# A nanobody against a bacterial DUF3795 domain-containing protein

The binder, a 113-residue nanobody, covered a mixed helix-and-loop surface on a bacterial DUF3795 domain-containing protein. Exposed tryptophans lay there among polar side chains and open stretches of backbone. All structures were modelled, and each gain, loss or tie in binding was a computed judgement rather than a measurement.

Target sequence: MDTGWLAACGLDCGPCEIRLAPADEVAARVVVDWFRSQGWLAEGEGMAQVLDRKMYCTGCLGSRETHWSADCWILTCCVDQRGHDNCAQCERFPCPRLVDWARQNEGYGAALARLQRLHAGSGMPPA

Starting binder: DVQLVESGGGLVQPGGSLRLSCAASESIAHLGPLAWYRQGPGEQRELVAVIFGLRNTVYADSVKGRFTISRDNAKNMVYLLMSNLRPEDTAVYYCNRIRDLPWGQGTQVTVSS

In silico complex, binder last:
């Protein structure tokens, strides 16, 4: 598993178009089309407006000004307070709050499962 | 899933101000985009404003300089402050995370002399 673009919560940000859009034309087209479908960009607007309005993401280890989640508690706890790259590195992993969060939808469940596989491979005892 | 409930609409004179509220059933602190849309009589629902992250905002051209979207993560609230209201702002106003999710009942804003 490539952990280079793994989010603190276990989402795989490697293929994320919102993160890729500033540097990848295919991702840019996907993001612009999606934003237009939401009404967030006008028909004549494109990547220039996306960049100017900071409608993209630089990952959990990047700037908070360009983070897709406004005030993510996982990012605050994991990265800012505990100094980890992701929750699989935490001595409390998997904490009840993270487990509850993961139950909100299938994607979050997959993120937790990804962290569980990473944690098992690290030799770190479960919490 | 997060449920969003709109309130704060009413009847107001042209040039007046109004603040709409969107109350979330759960924490919104970790959420990305939160938006206000509106639908006038016989019209399609259109974007009014969206906030990305904590303070990155986009507004429809028709409301730029008059409306302000904000979020208060501690109170699980999204707001739309409307100033210098015009009759064409008359609509039912809705908040939502993305257009594909279920819509609430909205809150009626009527701007009439």

Numbering runs sequentially along each chain and follows no antibody scheme. At the start, binder P33, L47, V50, F52 and I98 gathered around target W40. CDR1 ran along the target loop from W68 to D71, CDR2 reached target R53, M55 and E65, and CDR3 met target Q38.

## CDR3 and CDR1 at either side of the site

Step 1 was I98D, in CDR3, and the prediction was an improvement. The isoleucine had rested against target W40, whereas the aspartate hydrogen-bonded to target Q38. Elsewhere, binder K64 was no longer close to the like charge of target R53, and binder A29 and L31 lost backbone hydrogen bonds to target D71 and A70. The new polar contact and reduced repulsion may have outweighed those losses. D98 was carried forward.

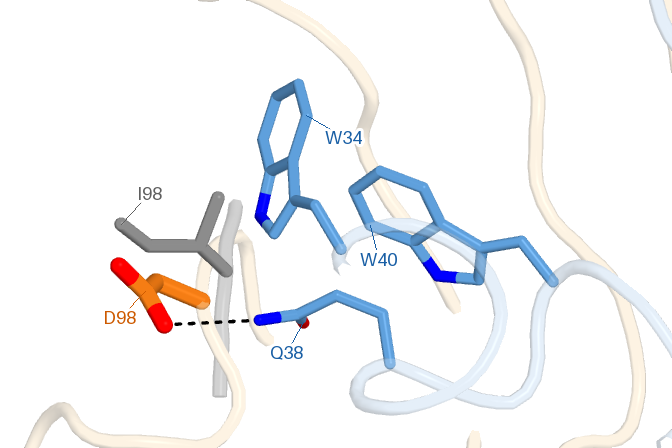
I98D near target W34, Q38 and W40, with the old side chain in gray, the new one in orange and target residues in blue. Each close-up shows one of several predicted models, with close polar atoms joined by dashes; the text goes by what most predictions agree on, which may be fewer bonds.

Step 2 combined E26D and H30V in CDR1 with R99K and L101S in CDR3. For this variant, the predicted strength of binding grew. Binder D26 hydrogen-bonded to target Q104, where the longer glutamate had found no stable partner. Binder V30 gave up the histidine's contacts with target W73, but still lay against target C72 and made a backbone hydrogen bond to target S69.

Binder K99 held target Q38 as the arginine had, and binder position 101 remained without a lasting contact. Binder L31 regained its bond to target A70, while binder D98 lost its bond to target Q38. No single change could be credited, and all four entered the running best.

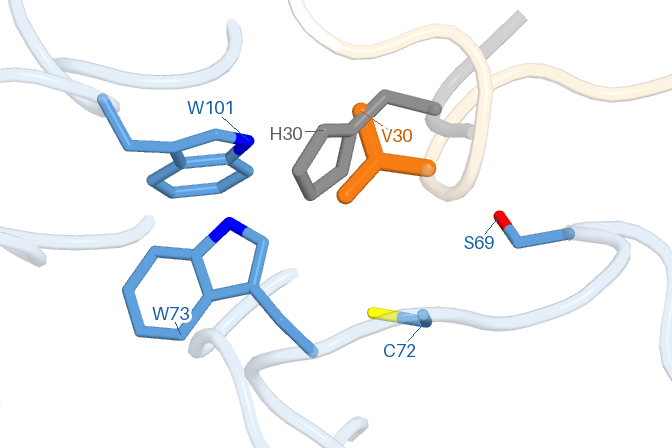
H30V beside target S69, C72, W73 and W101.

## CDR2 and its neighbours along the target loops

Step 3, G53Y in CDR2, rendered the binder far less potent at binding the target in the prediction. The glycine had only grazed target H67, W68 and A70, and with tyrosine the model could not place the binder reliably. A large ring probably did not fit so close to the target loop. The change was dropped.

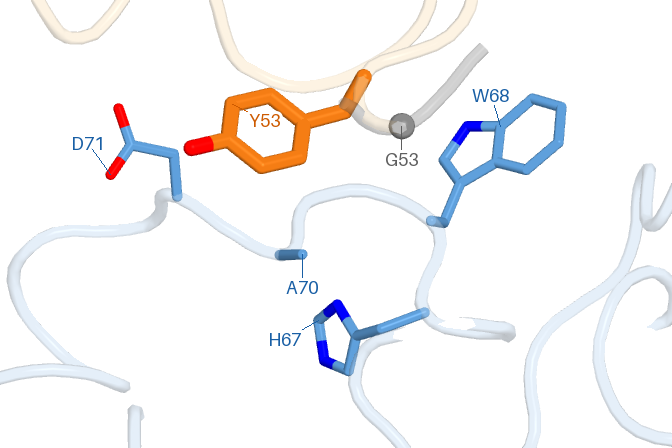
G53Y with target H67, W68, A70 and D71.

Step 4 paired D26E in CDR1 with L54P, N56S and V58N in CDR2. What these did to modelled binding was weaken it. Back as glutamate, binder residue 26 lost its hydrogen bond to target Q104, and binder P54 was as marginal to the interface as the leucine had been. Binder S56 and N58 replaced faint contacts with hydrogen bonds to the backbone of target R53 and W40, respectively, and N58 also leaned on R53. Those gains did not explain the outcome, though the loss at Q104 may have contributed. The set was discarded.

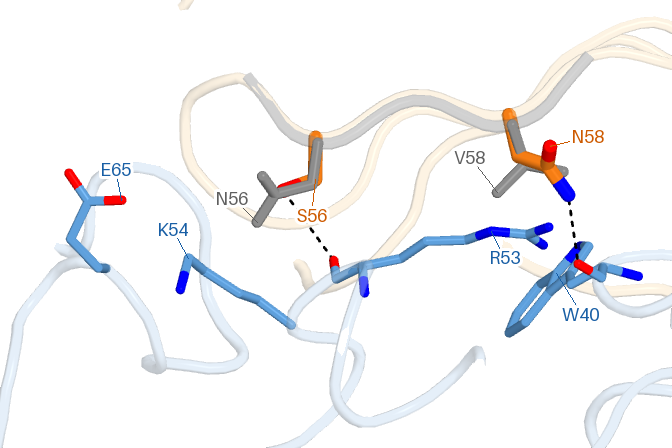
V58N and N56S near target W40, R53, K54 and E65.

Step 5 made A29S in CDR1 and F52M in CDR2. Predicted binding afterwards was better than that of the running best. Binder S29 retained the alanine's backbone bond to target C72, let go of target D71 and added a hydrogen bond to the backbone of target W73, a natural role for a small hydroxyl. Binder M52 touched only target M55, where the phenylalanine had also covered W40 and W68.

Binder V30 now reached target I74 and W101, and binder K99 bonded to the backbone of target S37, although binder Y37 lost its bond to the backbone of target Q38. Closer seating of CDR1 was a plausible cause of the gain, but the changes were not separated. Both were kept.

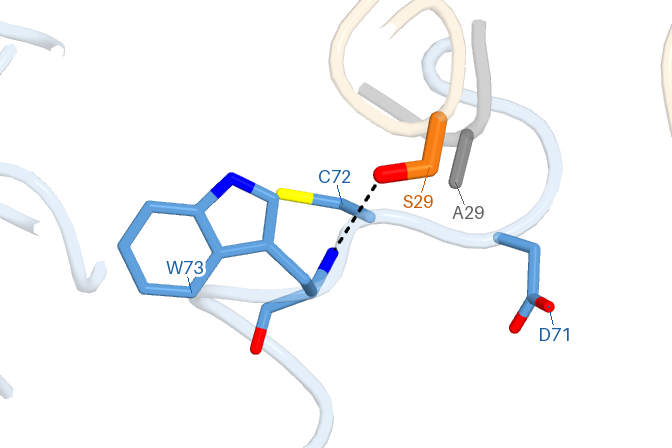
A29S beside target D71, C72 and W73.

Step 6 brought together V30H in CDR1 and G53N and L54P in CDR2. Computed against the running best, the outcome was positive for binding. The restored binder H30 kept the valine's contacts with target S69, C72 and W101, and traded W73 and I74 for packing and a hydrogen bond with target Y108. A polar ring can supply both, which valine cannot. Binder N53 settled against target A70, while binder P54 gave up the leucine's packing on target D71.

Hydrogen bonds also appeared from binder G32 to target S69 and from binder framework residue N73 to target D71. Binder M52 reached target W40, and binder L31 lost its bond to target A70. All three changes were carried forward. L54P had now appeared in both a losing and a winning set, so its own effect stayed unclear.

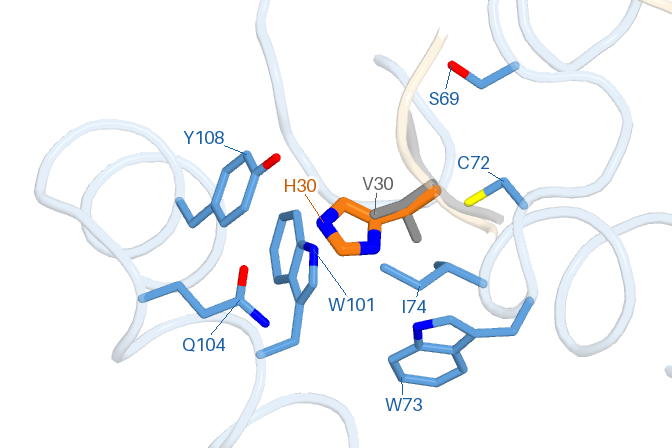
V30H among target S69, C72, W73, I74, W101, Q104 and Y108.

Step 7 was R55N in CDR2, in summary a neutral change by prediction. The arginine had formed a salt bridge with target D71, and the asparagine had no stable partner. The bridge evidently added little, perhaps because water competes well for exposed charges. The running best retained R55.

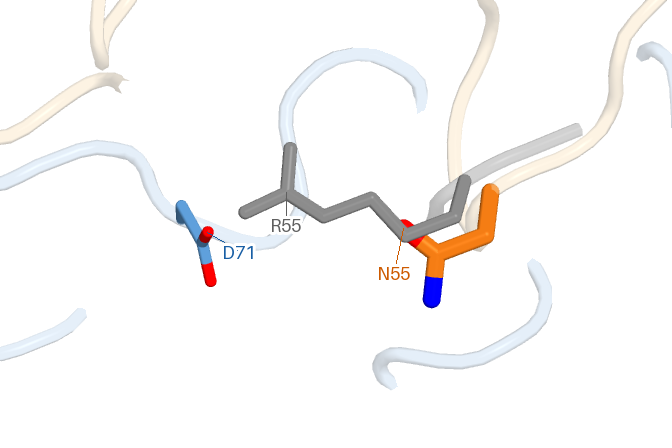
R55N with target D71.

Step 8 combined P33L in CDR1 with N53A in CDR2. For this variant, the expected strength of binding shrank sharply, and no dependable complex emerged. Binder P33 had nestled against target W40 and W68, and binder N53 against target A70. Replacing proline may have disturbed both the packing and the shape of CDR1, but the alanine could also have contributed. Neither was kept.

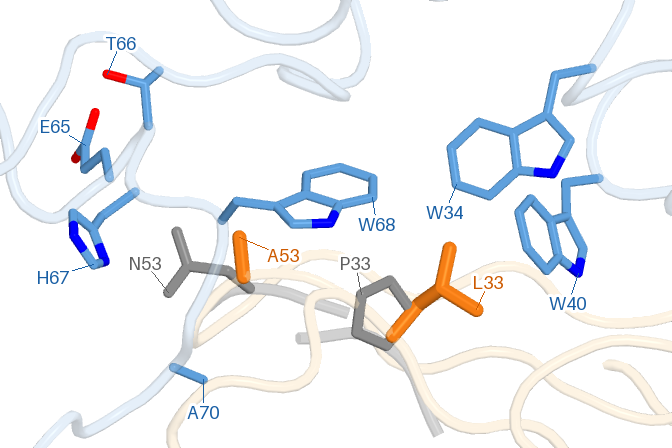
N53A and P33L with nearby target residues, including W40, W68 and A70.

Step 9, D26R in CDR1 with N56H in CDR2, left the binder neither more nor less potent in the model. Binder R26 exchanged the hydrogen bond to target Q104 for packing there and a salt bridge with target D100. Binder H56 lay against target R53 and M55 instead of bonding to the R53 backbone, and binder N73 lost its bond to target D71. The exchanges seemed to balance, and the running best stood.

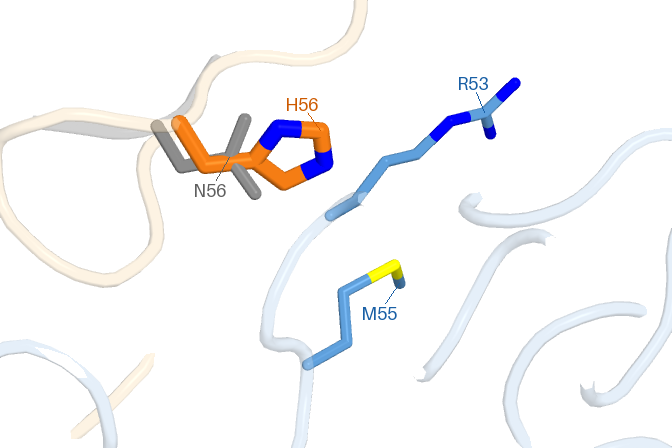
N56H beside target R53 and M55.

## CDR1 against the target's W68 to W73 stretch

Step 10 made L31F and G32T in CDR1 and N53G in CDR2. Their effect on predicted binding was to weaken it greatly. Binder F31, unlike the loosely engaged leucine, packed against target L11 and S69 and made a backbone bond to target W68. However, binder T32 lacked the glycine's bond to target S69, and binder G53 no longer rested on target A70.

The whole binder shifted. It picked up some contacts, but binder D1 and D26 lost their bonds to target Q104, and binder S29 lost its backbone bond to target C72. Added bulk may have pushed CDR1 out of register. The changes were dropped.

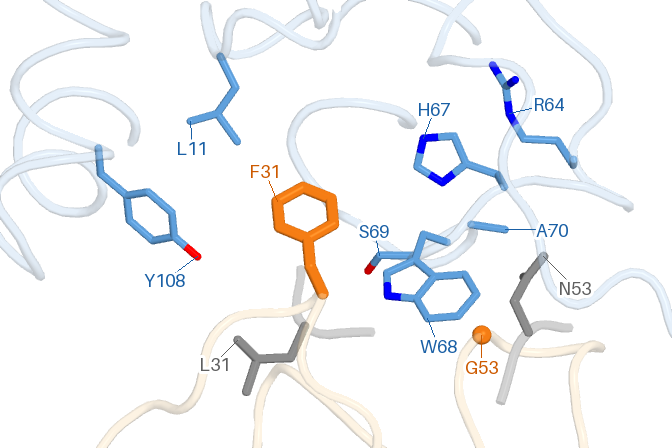
L31F and N53G with nearby target residues, including L11, W68, S69 and A70.

Step 11 was S29T alone. Modelled binding afterwards was far worse than that of the running best. The threonine pressed against target C72 and W73 but made neither of the serine's hydrogen bonds to their backbone. Despite new contacts nearby, binder D26, M52 and N56 also lost their holds on target Q104, W40 and R53, respectively. Since the hydroxyl was still present, the extra branching methyl probably kept the loop from approaching closely enough. Serine stayed.

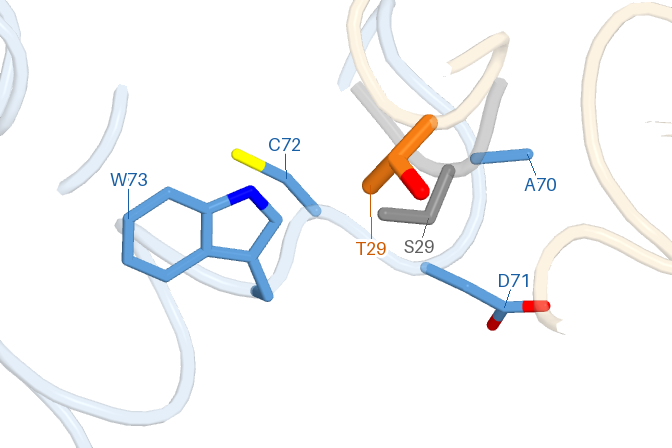
S29T beside target A70, D71, C72 and W73.

## CDR3 at target W34 and Q38, and the CDR2 tip

Step 12 joined R55D in CDR2 with D98Y in CDR3. Against the running best, the computed outcome was negative for binding. Binder D55 lost the salt bridge to target D71, and binder Y98 lay against target W34 and W40 just as the aspartate by then did. Hydrogen bonds from binder D26, H30 and K99 to target Q104, Y108 and S37 disappeared. Losing the bridge had been harmless in step 7, so repulsion from D71 or the tyrosine's bulk seemed likelier causes. Both changes were set aside.

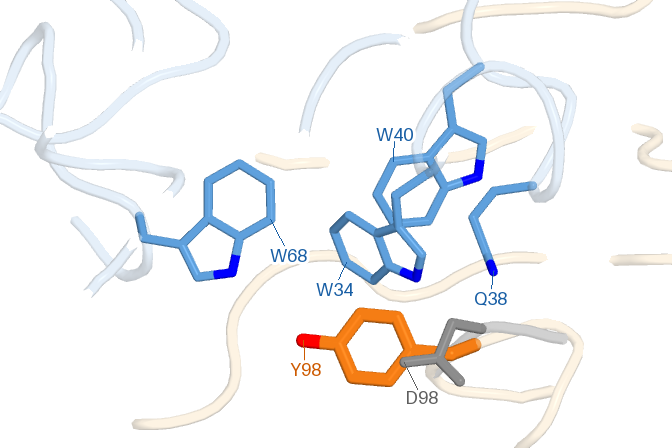
D98Y near target W34, Q38, W40 and W68.

Step 13 changed three consecutive CDR2 residues, with P54F, R55F and N56S. The predicted result was a large setback. Binder P54 had brushed target E65 and D71, R55 had paired with D71, and N56 had bonded to the backbone of target R53. The variant had no credible placement, so its contacts could not be read. Two aromatic rings may have suited this acidic edge poorly. None of the three was kept.

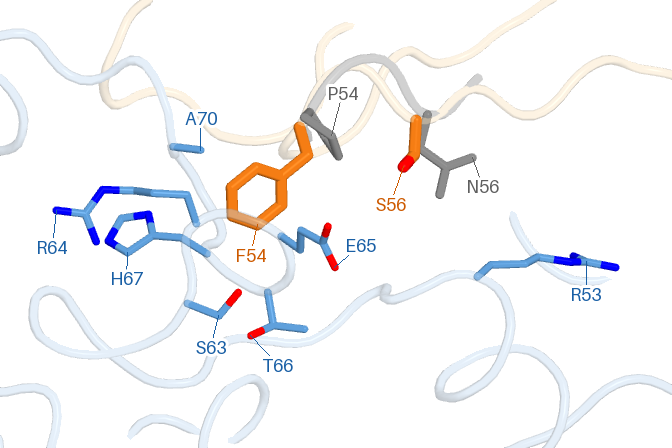
P54F and N56S with nearby target residues, including R53, E65 and A70.

Step 14 was D100S in CDR3. For this variant, the predicted strength of binding persisted at about the same level. The aspartate had hydrogen-bonded to target W34 and Q38, while the serine held neither. Binder D26 and H30 also lost their bonds to target Q104 and Y108. The contacts did not explain the tie, and suggested that these bonds were dispensable. Binder D100 remained.

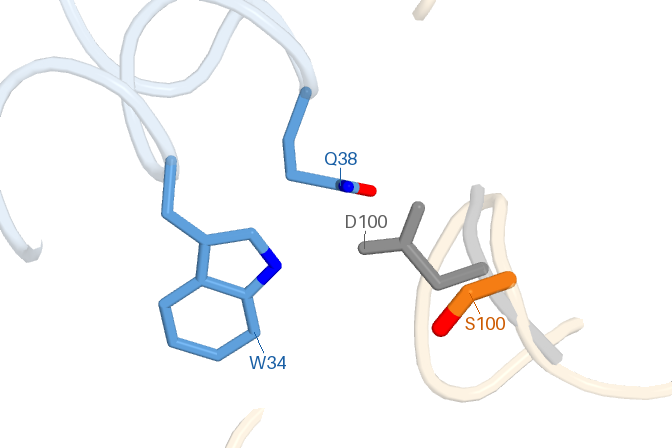
D100S beside target W34 and Q38.

## Loop positions facing target C72, A70 and W40

Step 15, S29D in CDR1 with R97G in CDR3, made the binder far less potent by computation. Binder D29 touched target W73 but lost both of the serine's hydrogen bonds. Binder position 97 had little contact before or after, although the arginine might have supported its own loop. Binder D1 and D26 released target Q104, and binder G32 released target S69. The pattern resembled S29T, pointing tentatively to position 29. The pair was discarded.

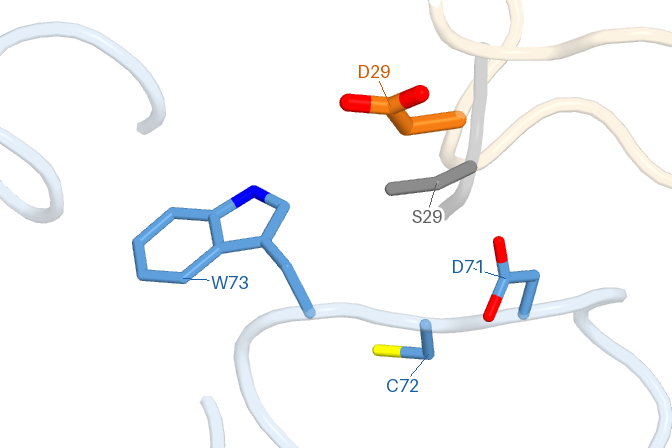
S29D with target D71, C72 and W73.

Step 16 combined N53K in CDR2 with R97K and K99S in CDR3. What they did to expected binding was weaken it severely. Binder K53 stayed on target A70 and added hydrogen bonds to the backbone of target K54, E65 and H67, while binder K97 remained peripheral. Binder S99 still bonded to target Q38 but lost the lysine's packing there and its bond to target S37.

Binder Y37 lost its bonds to target Q38 and W40, and binder G32 its bond to target S69. The long lysine at 53 may have gained its contacts at the expense of the central fit, though it was not tested alone. The running best was unchanged.

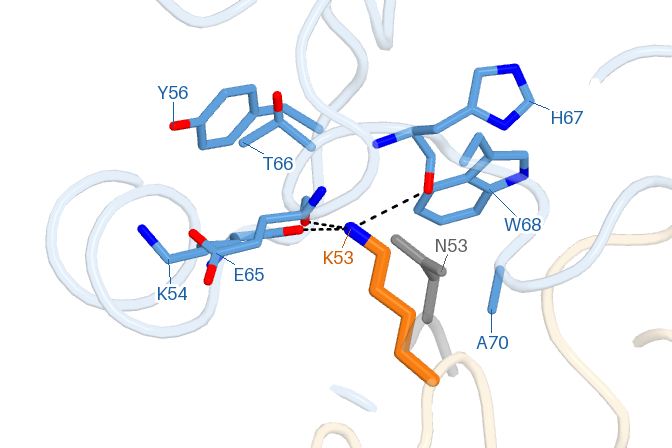
N53K among target residues including K54, E65, H67 and A70.

Step 17 made S29Q and P33R in CDR1 and N53D in CDR2. Predicted binding was far worse than that of the running best, and the model found no trustworthy arrangement. The replaced residues had contacted target C72 and W73, W40 and W68, and A70, respectively. Larger side chains at 29 and 33, or a negative charge near target D71, could each have been responsible. The changes were dropped.

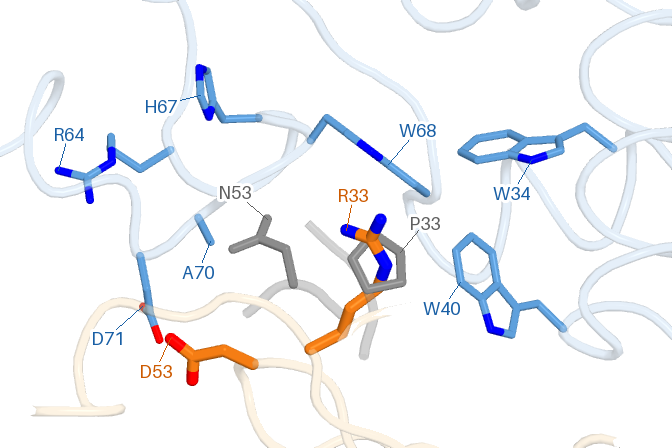
N53D and P33R with nearby target residues, including W40, W68, A70 and D71.

## The whole interface

The best design was the one from step 6, carrying E26D, A29S, F52M, G53N, L54P, I98D, R99K and L101S. Its interface was modelled with confidence, and it was predicted to bind far better than the starting binder.

Final binder: DVQLVESGGGLVQPGGSLRLSCAASDSISHLGPLAWYRQGPGEQRELVAVIMNPRNTVYADSVKGRFTISRDNAKNMVYLLMSNLRPEDTAVYYCNRDKDSPWGQGTQVTVSS

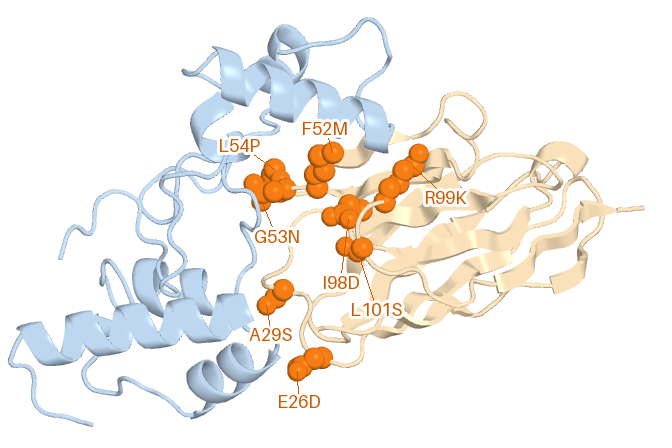
The final complex, with the target in pale blue, the binder in pale orange and side chains that differ from the start as orange spheres.

The predictions favored a mostly nonpolar cradle for target W40, built from binder P33, L47, V50, M52 and V58, with Y37 supplying hydrogen bonds. Beside it, they favored aspartate over isoleucine at binder position 98, and the best design had K99 against target S37 and Q38. Along the target loop from S69 to W73, they favored a close-lying CDR1, with a small, unbranched serine at 29, histidine at 30 reaching target W101 and Y108, and glycine at 32. Asparagine at binder position 53 fitted against target A70.

The predictions disfavored threonine at binder position 29 and tyrosine at 53, each tested alone. Less directly, they argued against other larger residues at 29, replacing P33, and adding bulk at 31 and 32 or at the CDR2 tip. Binder positions 26, 55, 56 and 100 accepted some substitutions without predicted gain or loss. Overall, preserving the close fit around target W40 and the S69 to W73 backbone appeared to matter more than adding hydrogen bonds or salt bridges at the rim.